User: What surface does this nanobody cover on its target, an ArsR family transcriptional regulator?

Target: MRPLTHPSIEDITVEGILHALSDPVRAAIYARLTCADRANTCSAFLQMQDRAIPKSTLSQHFRALREAGLIRSERRGVEMLNTSRFEEIEQRFPGLLPAILKAHTAQSAGKPPTATRKAPAAKAG

Starting nanobody: QVQLVESGGGSVQAGGSLRLSCAASGKTSSIKIMGWFRQAPGKEREGVAALLVASGFTYYADSVKGRFTVSLDNAKNTVYLQMNSLKPEDTALYYCAASSKYSFNFLAVESYDYWGQGTQVTVSA

Here is the predicted structure of the unmutated complex.
């Protein structure tokens, strides 16, 4: 059994944060884990997002977040509890995470739903 | 539960300064973000400035950047808005706001849970 790796706050780097959050799924996971109202908003959104992701891929996302220092993971029986290290990183790199997460949220919210997902050919006159 | 009370509003000539105060009471240890908003007659409420409690990092609307400064006195649970170089277009009812959760869109009305009653600022030409 391998111990979980969590970098100290001094070892967390800007490059590591940027790399971990360059994946839109990891950015979404991290944003939801960081929500203050975690019981209602984060778990609902995580379940909706995870429907199409294989377990091994999801585990790799959490590992990447953990090794970058963005989350702390703790084993509780057969489950893994993950919590955001947002405040620690905010102290070290003020404004970095809010800038990234605000931009990612705005990018996703700005996508209009397509009225016909795939536009069928317009009717000929 | 958090209660917010603004003070410091008033009338001033263009080019003048005012300092607004917002005293927070109740469950203040839960506050993550504090912000200032304003509403001119016939307009929608708009974000002016915001502050992250943990880091002290600040955000400003472009229209006030360089002229307004938000700050926090944690010992008094009081946030301040120093308004310099005031213009007639700054005339509005100014509201203090607070949130117990992060949403990363810090100047959006929907990001805030608690609101004060407002204090009037009038800037004459």
């Amino acid at each position: 059994m391998r111990p979980l790796t969590h970098p100290s706050i001094e070892d967390i780097t800007v490059e590591g944060i940027l790399h971990a959050l360059s994946d839109p799924v990891r950015a979404a996971i991290y944003a939801r884990l960081t929500c203050a109202d975690r019981a209602n908003t984060c778990s609902a959104f995580l379940q909706m997002q995870d429907r199409a992701i294989p377990k091994s891929t999801l585990s790799q996302h959490f590992r990447a977040l953990r090794e970058a220092g963005l989350i702390r993971s703790e084993r509780r029986g057969v489950e893994m509890l993950n919590t955001s290290r947002f405040e620690e990183i905010e102290q070290r790199f003020p404004g970095l995470l809010p800038a990234i997460l605000k931009a990612h949220t705005a990018q996703s919210a700005g996508k209009p739903p397509t009225a016909t997902r795939k536009a069928p050919a317009a009717k000929a006159g | 539960q958090v209660q917010l009370v603004e003070s410091g509003g008033g009338s001033v000539q263009a080019g003048g300064s005012l300092r607004l105060s917002c005293a927070a009471s109740g469950k203040t240890s839960s506050i993550k973000i504090m912000g200032w908003f304003r509403q001119a007659p016939g307009k929608e409420r708009e974000g002016v400035a915001a502050l992250l409690v943990a880091s002290g990092f600040t955000y400003y609307a472009d229209s006030v950047k360089g002229r307004f400064t938000v700050s926090l006195d944690n010992a008094k649970n009081t946030v301040y808005l120093q308004m310099n170089s005031l213009k007639p277009e700054d005339t509005a009812l100014y509201y203090c706001a607070a949130s117990s959760k992060y949403s990363f869109n810090f100047l959006a009305v929907e990001s805030y849970d608690y609101w004060g009653q407002g204090t009037q600022v009038t800037v004459s030409a």

Model: It covers a mostly helical patch, with the target's acidic Glu87 and Glu90 beside its nonpolar Phe86, Pro98 and Leu101. Numbering is sequential along each chain, with no antibody scheme. All structures and outcomes here are predicted, not measured. Each variant is compared with the reference, the best design so far.

User: What happens with the binder swaps arginine in place of Phe57, lysine in place of Tyr102 and serine in place of Asn105?

Model: This variant underperforms in silico. In the reference, Phe57 rests on target Pro94 and Gly95, while Tyr102 meets target Phe86 and hydrogen-bonds to Glu87. Losing those rings may matter, but the variant cannot be placed reliably.

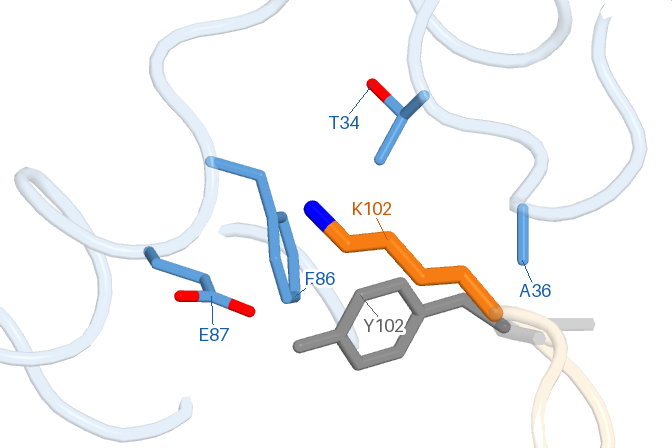
Lysine (orange) in place of Tyr102 (gray), overlaid on the reference pose, with target Phe86 and Glu87 (blue). Only one of the repeated predictions is pictured each time, with dashes for its possible hydrogen bonds; only those that persist from model to model count as bonds in the text.

User: And asparagine in place of Leu52, arginine in place of Tyr59 and threonine in place of Asn105?

Model: It underperforms, with no dependable pose. Leu52 lies against target Glu90 and Tyr59 against target Pro98, so more polar replacements may pack poorly, though no swap is isolated.

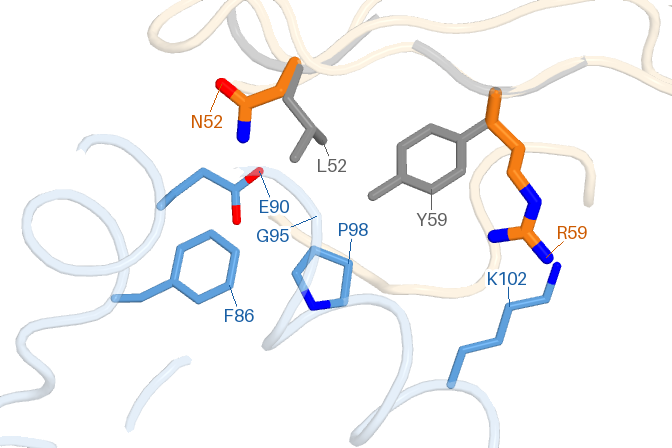
Arginine in place of Tyr59 and asparagine in place of Leu52, overlaid near target Glu90 and Pro98.

User: What about tyrosine in place of Ser55?

Model: That swap alone underperforms. The small CDR2 serine sits against target Glu90, where a bulky ring may not fit, but the new geometry is uncertain.

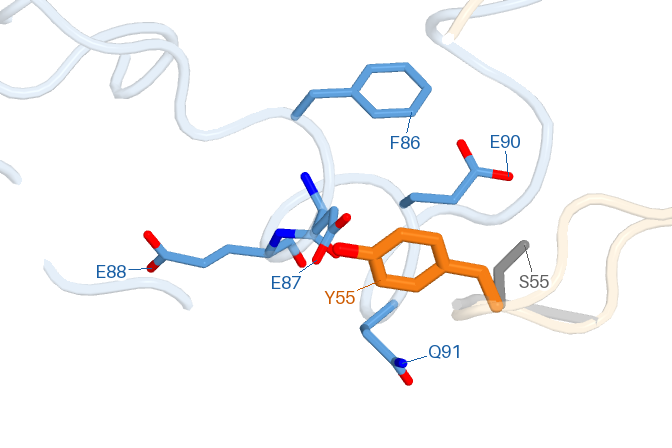
Tyrosine in place of Ser55, overlaid near target Glu87, Glu90 and Gln91.

User: Phenylalanine in place of Leu52, aspartate in place of Ser55 and leucine in place of Phe104?

Model: The combination underperforms and has no trustworthy placement. Phe104, in CDR3, nestles among target Thr34, Phe86, Pro98, Leu101 and Lys102. Leucine may fill that space less well, and aspartate may repel target Glu90.

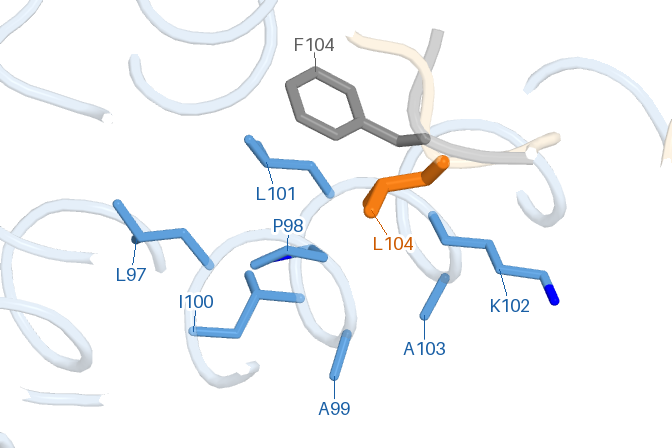
Leucine in place of Phe104, overlaid near target Pro98, Leu101 and Lys102.

User: Arginine in place of Leu52, tryptophan in place of Phe57 and glutamine in place of Asn105?

Model: The starting design outperforms it. Larger side chains could crowd the places where Leu52 meets target Glu90 and Phe57 meets target Pro94, but no reliable pose confirms that.

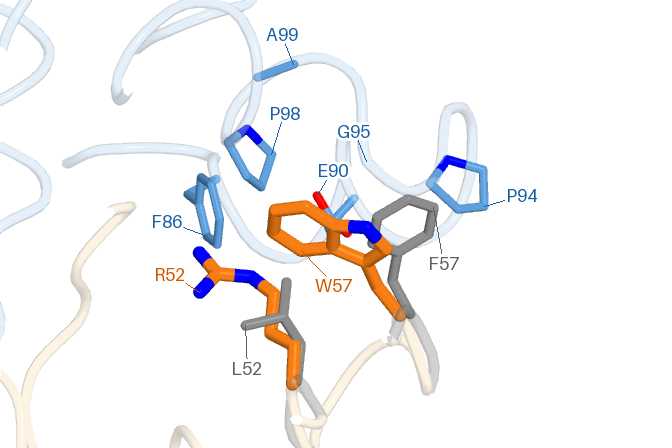
Tryptophan in place of Phe57 and arginine in place of Leu52, overlaid near target Glu90 and Pro94.

User: How does histidine in place of Tyr102 fare?

Model: It outperforms by a wide margin in silico and becomes the reference. Histidine keeps the contact with target Phe86 and the hydrogen bond to Glu87, and adds packing against Thr34 and Glu87. Elsewhere, binder Ser55 gains target Pro94, while binder Tyr59 eases off target Pro98. The smaller polar ring may let this design seat more snugly.

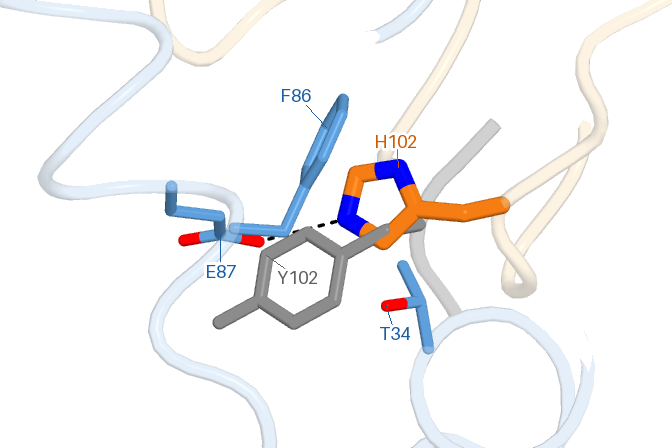
Histidine in place of Tyr102, with target Thr34, Phe86 and Glu87.

User: From there, histidine in place of Ser55, glutamate in place of Tyr59 and alanine in place of Asn105?

Model: This one underperforms, and it docks differently. Ser55's hydrogen bond to target Glu90 gives way to one from His55 to the backbone of target Thr34. Glu59 forms a salt bridge with target Lys102, and Ala105 stays peripheral. The new bonds apparently do not make up for the old arrangement.

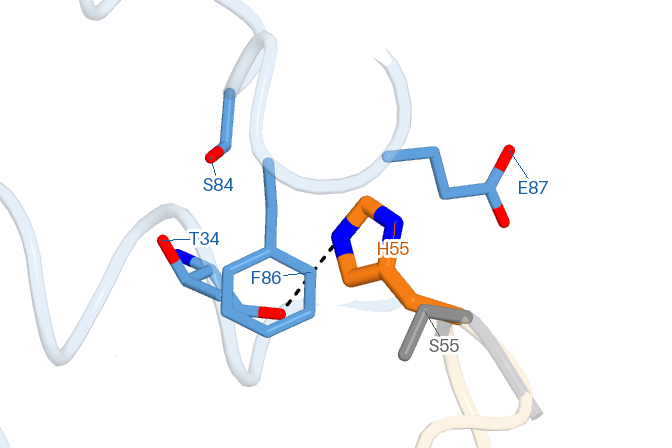
Histidine in place of Ser55, with the old binder overlaid on the new pose near target Thr34, Phe86 and Glu87.

User: Valine in place of Ala54, tyrosine in place of Phe57 and arginine in place of Lys101?

Model: Together they outperform the reference, and all are carried forward. Alanine reaches only target Glu87, whereas valine also reaches Glu90 and Gln91. Tyr57 still covers target Pro94 and Gly95, and Arg101 just grazes target Asp37. Valine's broader packing is a plausible cause, but the credit cannot be divided.

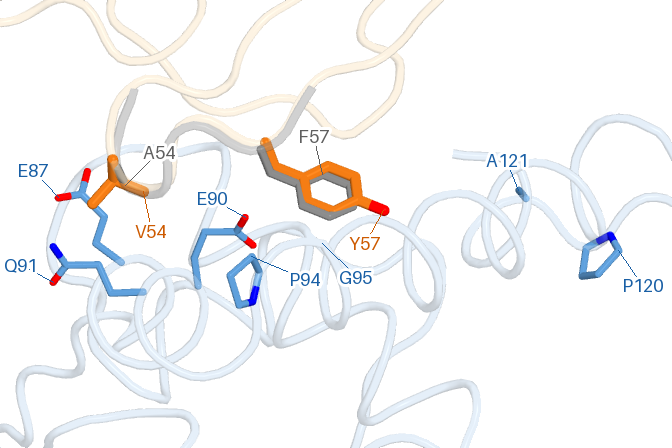
Tyrosine in place of Phe57 and valine in place of Ala54, with target Glu87, Glu90, Gln91 and Pro94.

User: Tyrosine in place of Val54, histidine in place of Ser100 and valine in place of Phe104?

Model: That variant underperforms badly, leaving no credible pose. Valine probably cannot span the nonpolar surface under Phe104, and tyrosine may overfill Val54's spot beside target Glu90. Ser100 is marginal to begin with.

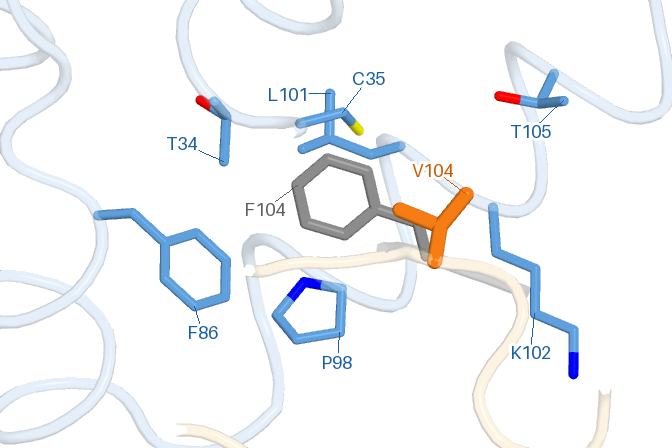
Valine in place of Phe104, with target Phe86, Pro98 and Leu101.

User: Alanine in place of Ser55, proline in place of Phe104 and glutamine in place of Asn105?

Model: It underperforms heavily. The binder moves to another surface, with Ala55 at target Ala36, Pro104 at target Ile29, Arg32 and Phe62, and Gln105 at target Ile53. Removing the aromatic anchor and serine's hydrogen bond may undermine the original site.

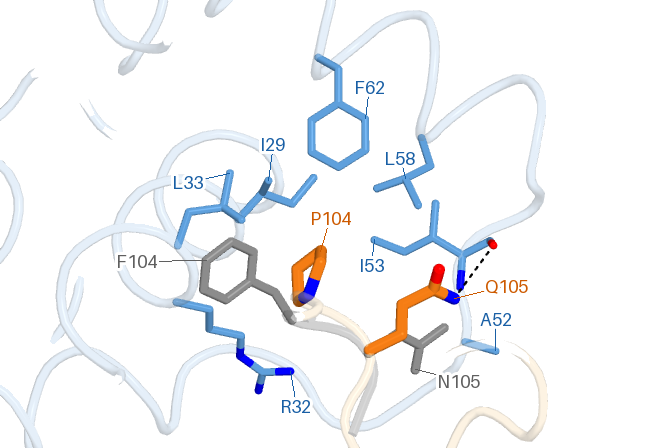
Proline in place of Phe104 and glutamine in place of Asn105, in the new pose near target Arg32, Ile53 and Phe62.

User: Serine in place of Gly56, alanine in place of Ser99 and tyrosine in place of His102?

Model: This set outperforms in silico and is the new reference. Tyr102 retains histidine's contacts with target Phe86 and Glu87, including the hydrogen bond, and picks up Thr34. Binder Phe104 loses target Ala31. Positions 56 and 99 make no lasting contact before or after. Since histidine alone does far better than tyrosine in the starting design, the contacts don't explain this gain; the surrounding swaps may matter.

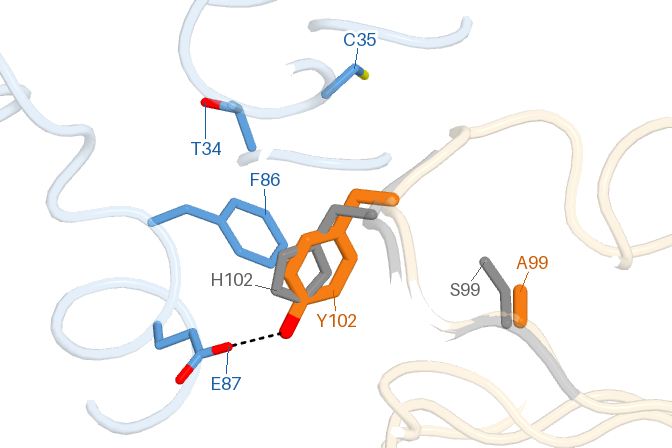
Tyrosine in place of His102 and alanine in place of Ser99, with target Thr34, Phe86 and Glu87.

User: What does valine in place of Ser100 do?

Model: It performs about level with the reference and is not kept. Either side chain merely brushes target Asp37, so there is probably little to gain.

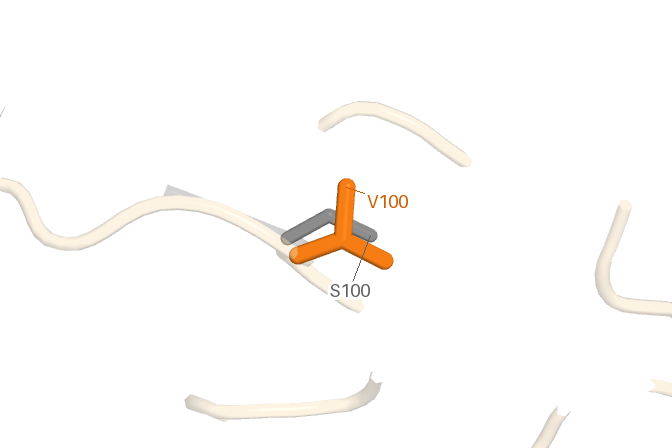
Valine in place of Ser100, with no target residue near enough to draw.

User: And aspartate in place of Asn105?

Model: The result is roughly a tie, so asparagine stays. Aspartate makes a salt bridge to target Lys102 where asparagine has no stable contact. The cost of shedding water may offset that attraction.

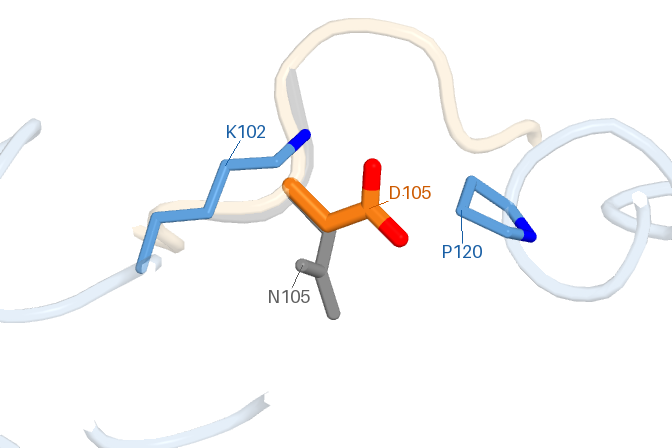
Aspartate in place of Asn105, in the new pose with target Lys102.

User: Tryptophan in place of Tyr57, leucine in place of Tyr59 and tyrosine in place of Phe104?

Model: The reference far outperforms this variant. The pose shifts, and Tyr104 touches target Cys35, Leu101 and Thr105, giving up Thr34, Phe86, Pro98 and Lys102. Trp57 extends to target Pro98, while Leu59 remains marginal. A hydroxyl may be unwelcome in phenylalanine's nonpolar niche, though the larger tryptophan could also drive the shift.

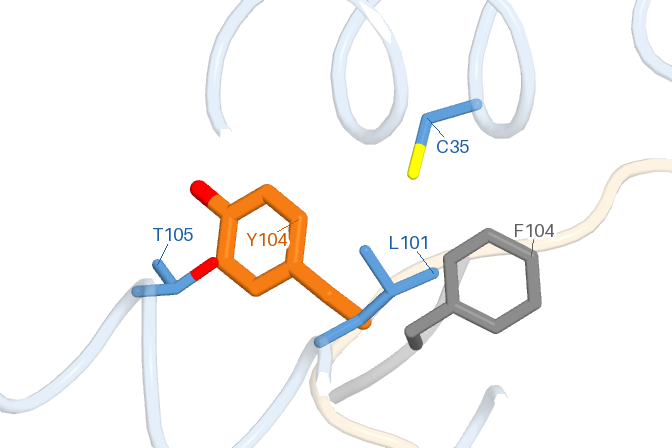
Tyrosine in place of Phe104, in the new pose with target Cys35, Leu101 and Thr105.

User: Histidine in place of Tyr57, serine in place of Tyr102 and arginine in place of Glu110?

Model: It underperforms sharply. Ser102 keeps only target Thr34, losing Phe86 and the hydrogen bond to Glu87. His57 preserves tyrosine's contacts, and position 110 stays off the interface, making serine the likeliest cause, though not an isolated one.

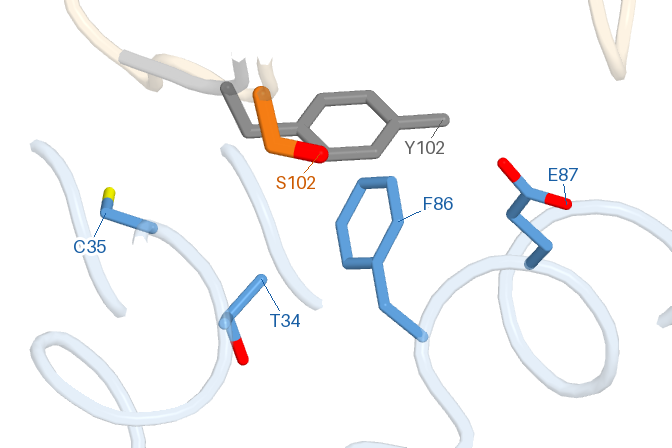
Serine in place of Tyr102, with target Thr34, Phe86 and Glu87.

User: Tyrosine in place of Lys32, arginine in place of Tyr57 and phenylalanine in place of Tyr102?

Model: These swaps underperform by a large margin, and the pose is unresolved. Target Glu87 normally takes a salt bridge from Lys32 and a hydrogen bond from Tyr102, and the replacements lack the charge and hydroxyl, respectively. That may contribute, as may losing the ring over target Pro94.

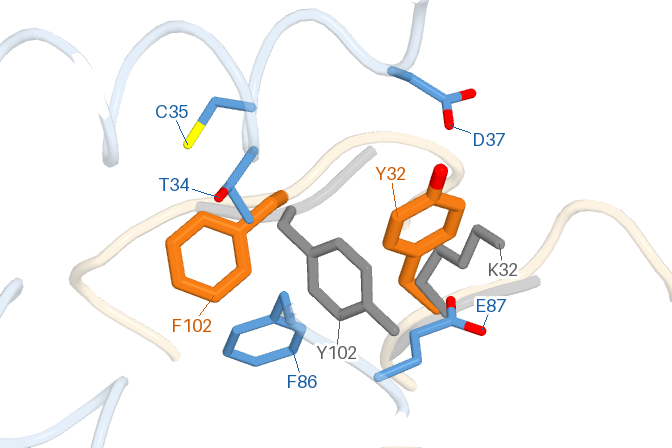
Phenylalanine in place of Tyr102 and tyrosine in place of Lys32, overlaid near target Phe86 and Glu87.

User: Which design is best overall?

Model: It is the one carrying Val54, Ser56, Tyr57, Ala99 and Arg101, with position 102 back to tyrosine. It far outperforms the start in silico, and its interface is confidently predicted.

Final nanobody: QVQLVESGGGSVQAGGSLRLSCAASGKTSSIKIMGWFRQAPGKEREGVAALLVVSSYTYYADSVKGRFTVSLDNAKNTVYLQMNSLKPEDTALYYCAAASRYSFNFLAVESYDYWGQGTQVTVSA

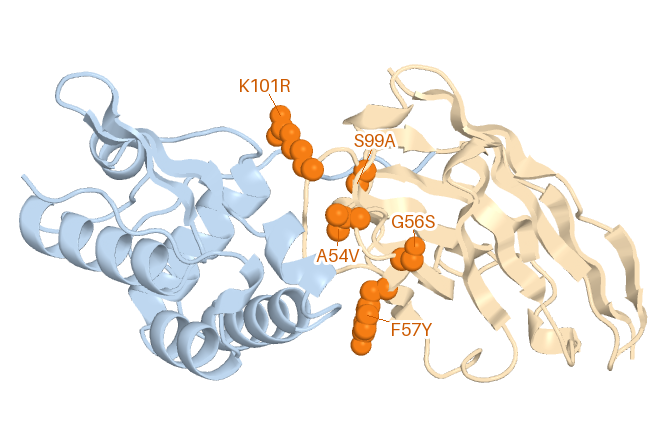
The final complex, with the target pale blue, the binder pale orange and side chains that differ from the start as orange spheres.

User: So what does this target want from a binder?

Model: The predictions favor phenylalanine at 104, against target Phe86, Pro98 and Leu101, with binder Phe106 alongside. At 102 they favor a ring that can hydrogen-bond, histidine or tyrosine depending on context, joining binder Lys32 at target Glu87. In CDR2, they favor Leu52, Val54 and a small Ser55 around target Glu90, plus phenylalanine or tyrosine at 57 over target Pro94 and Gly95.

They disfavor bulk at 55 and, judging only from combined swaps, shrinking or hydroxylating Phe104, replacing Leu52, or removing target Glu87's partners. An extra salt bridge to target Lys102 brings no clear predicted benefit.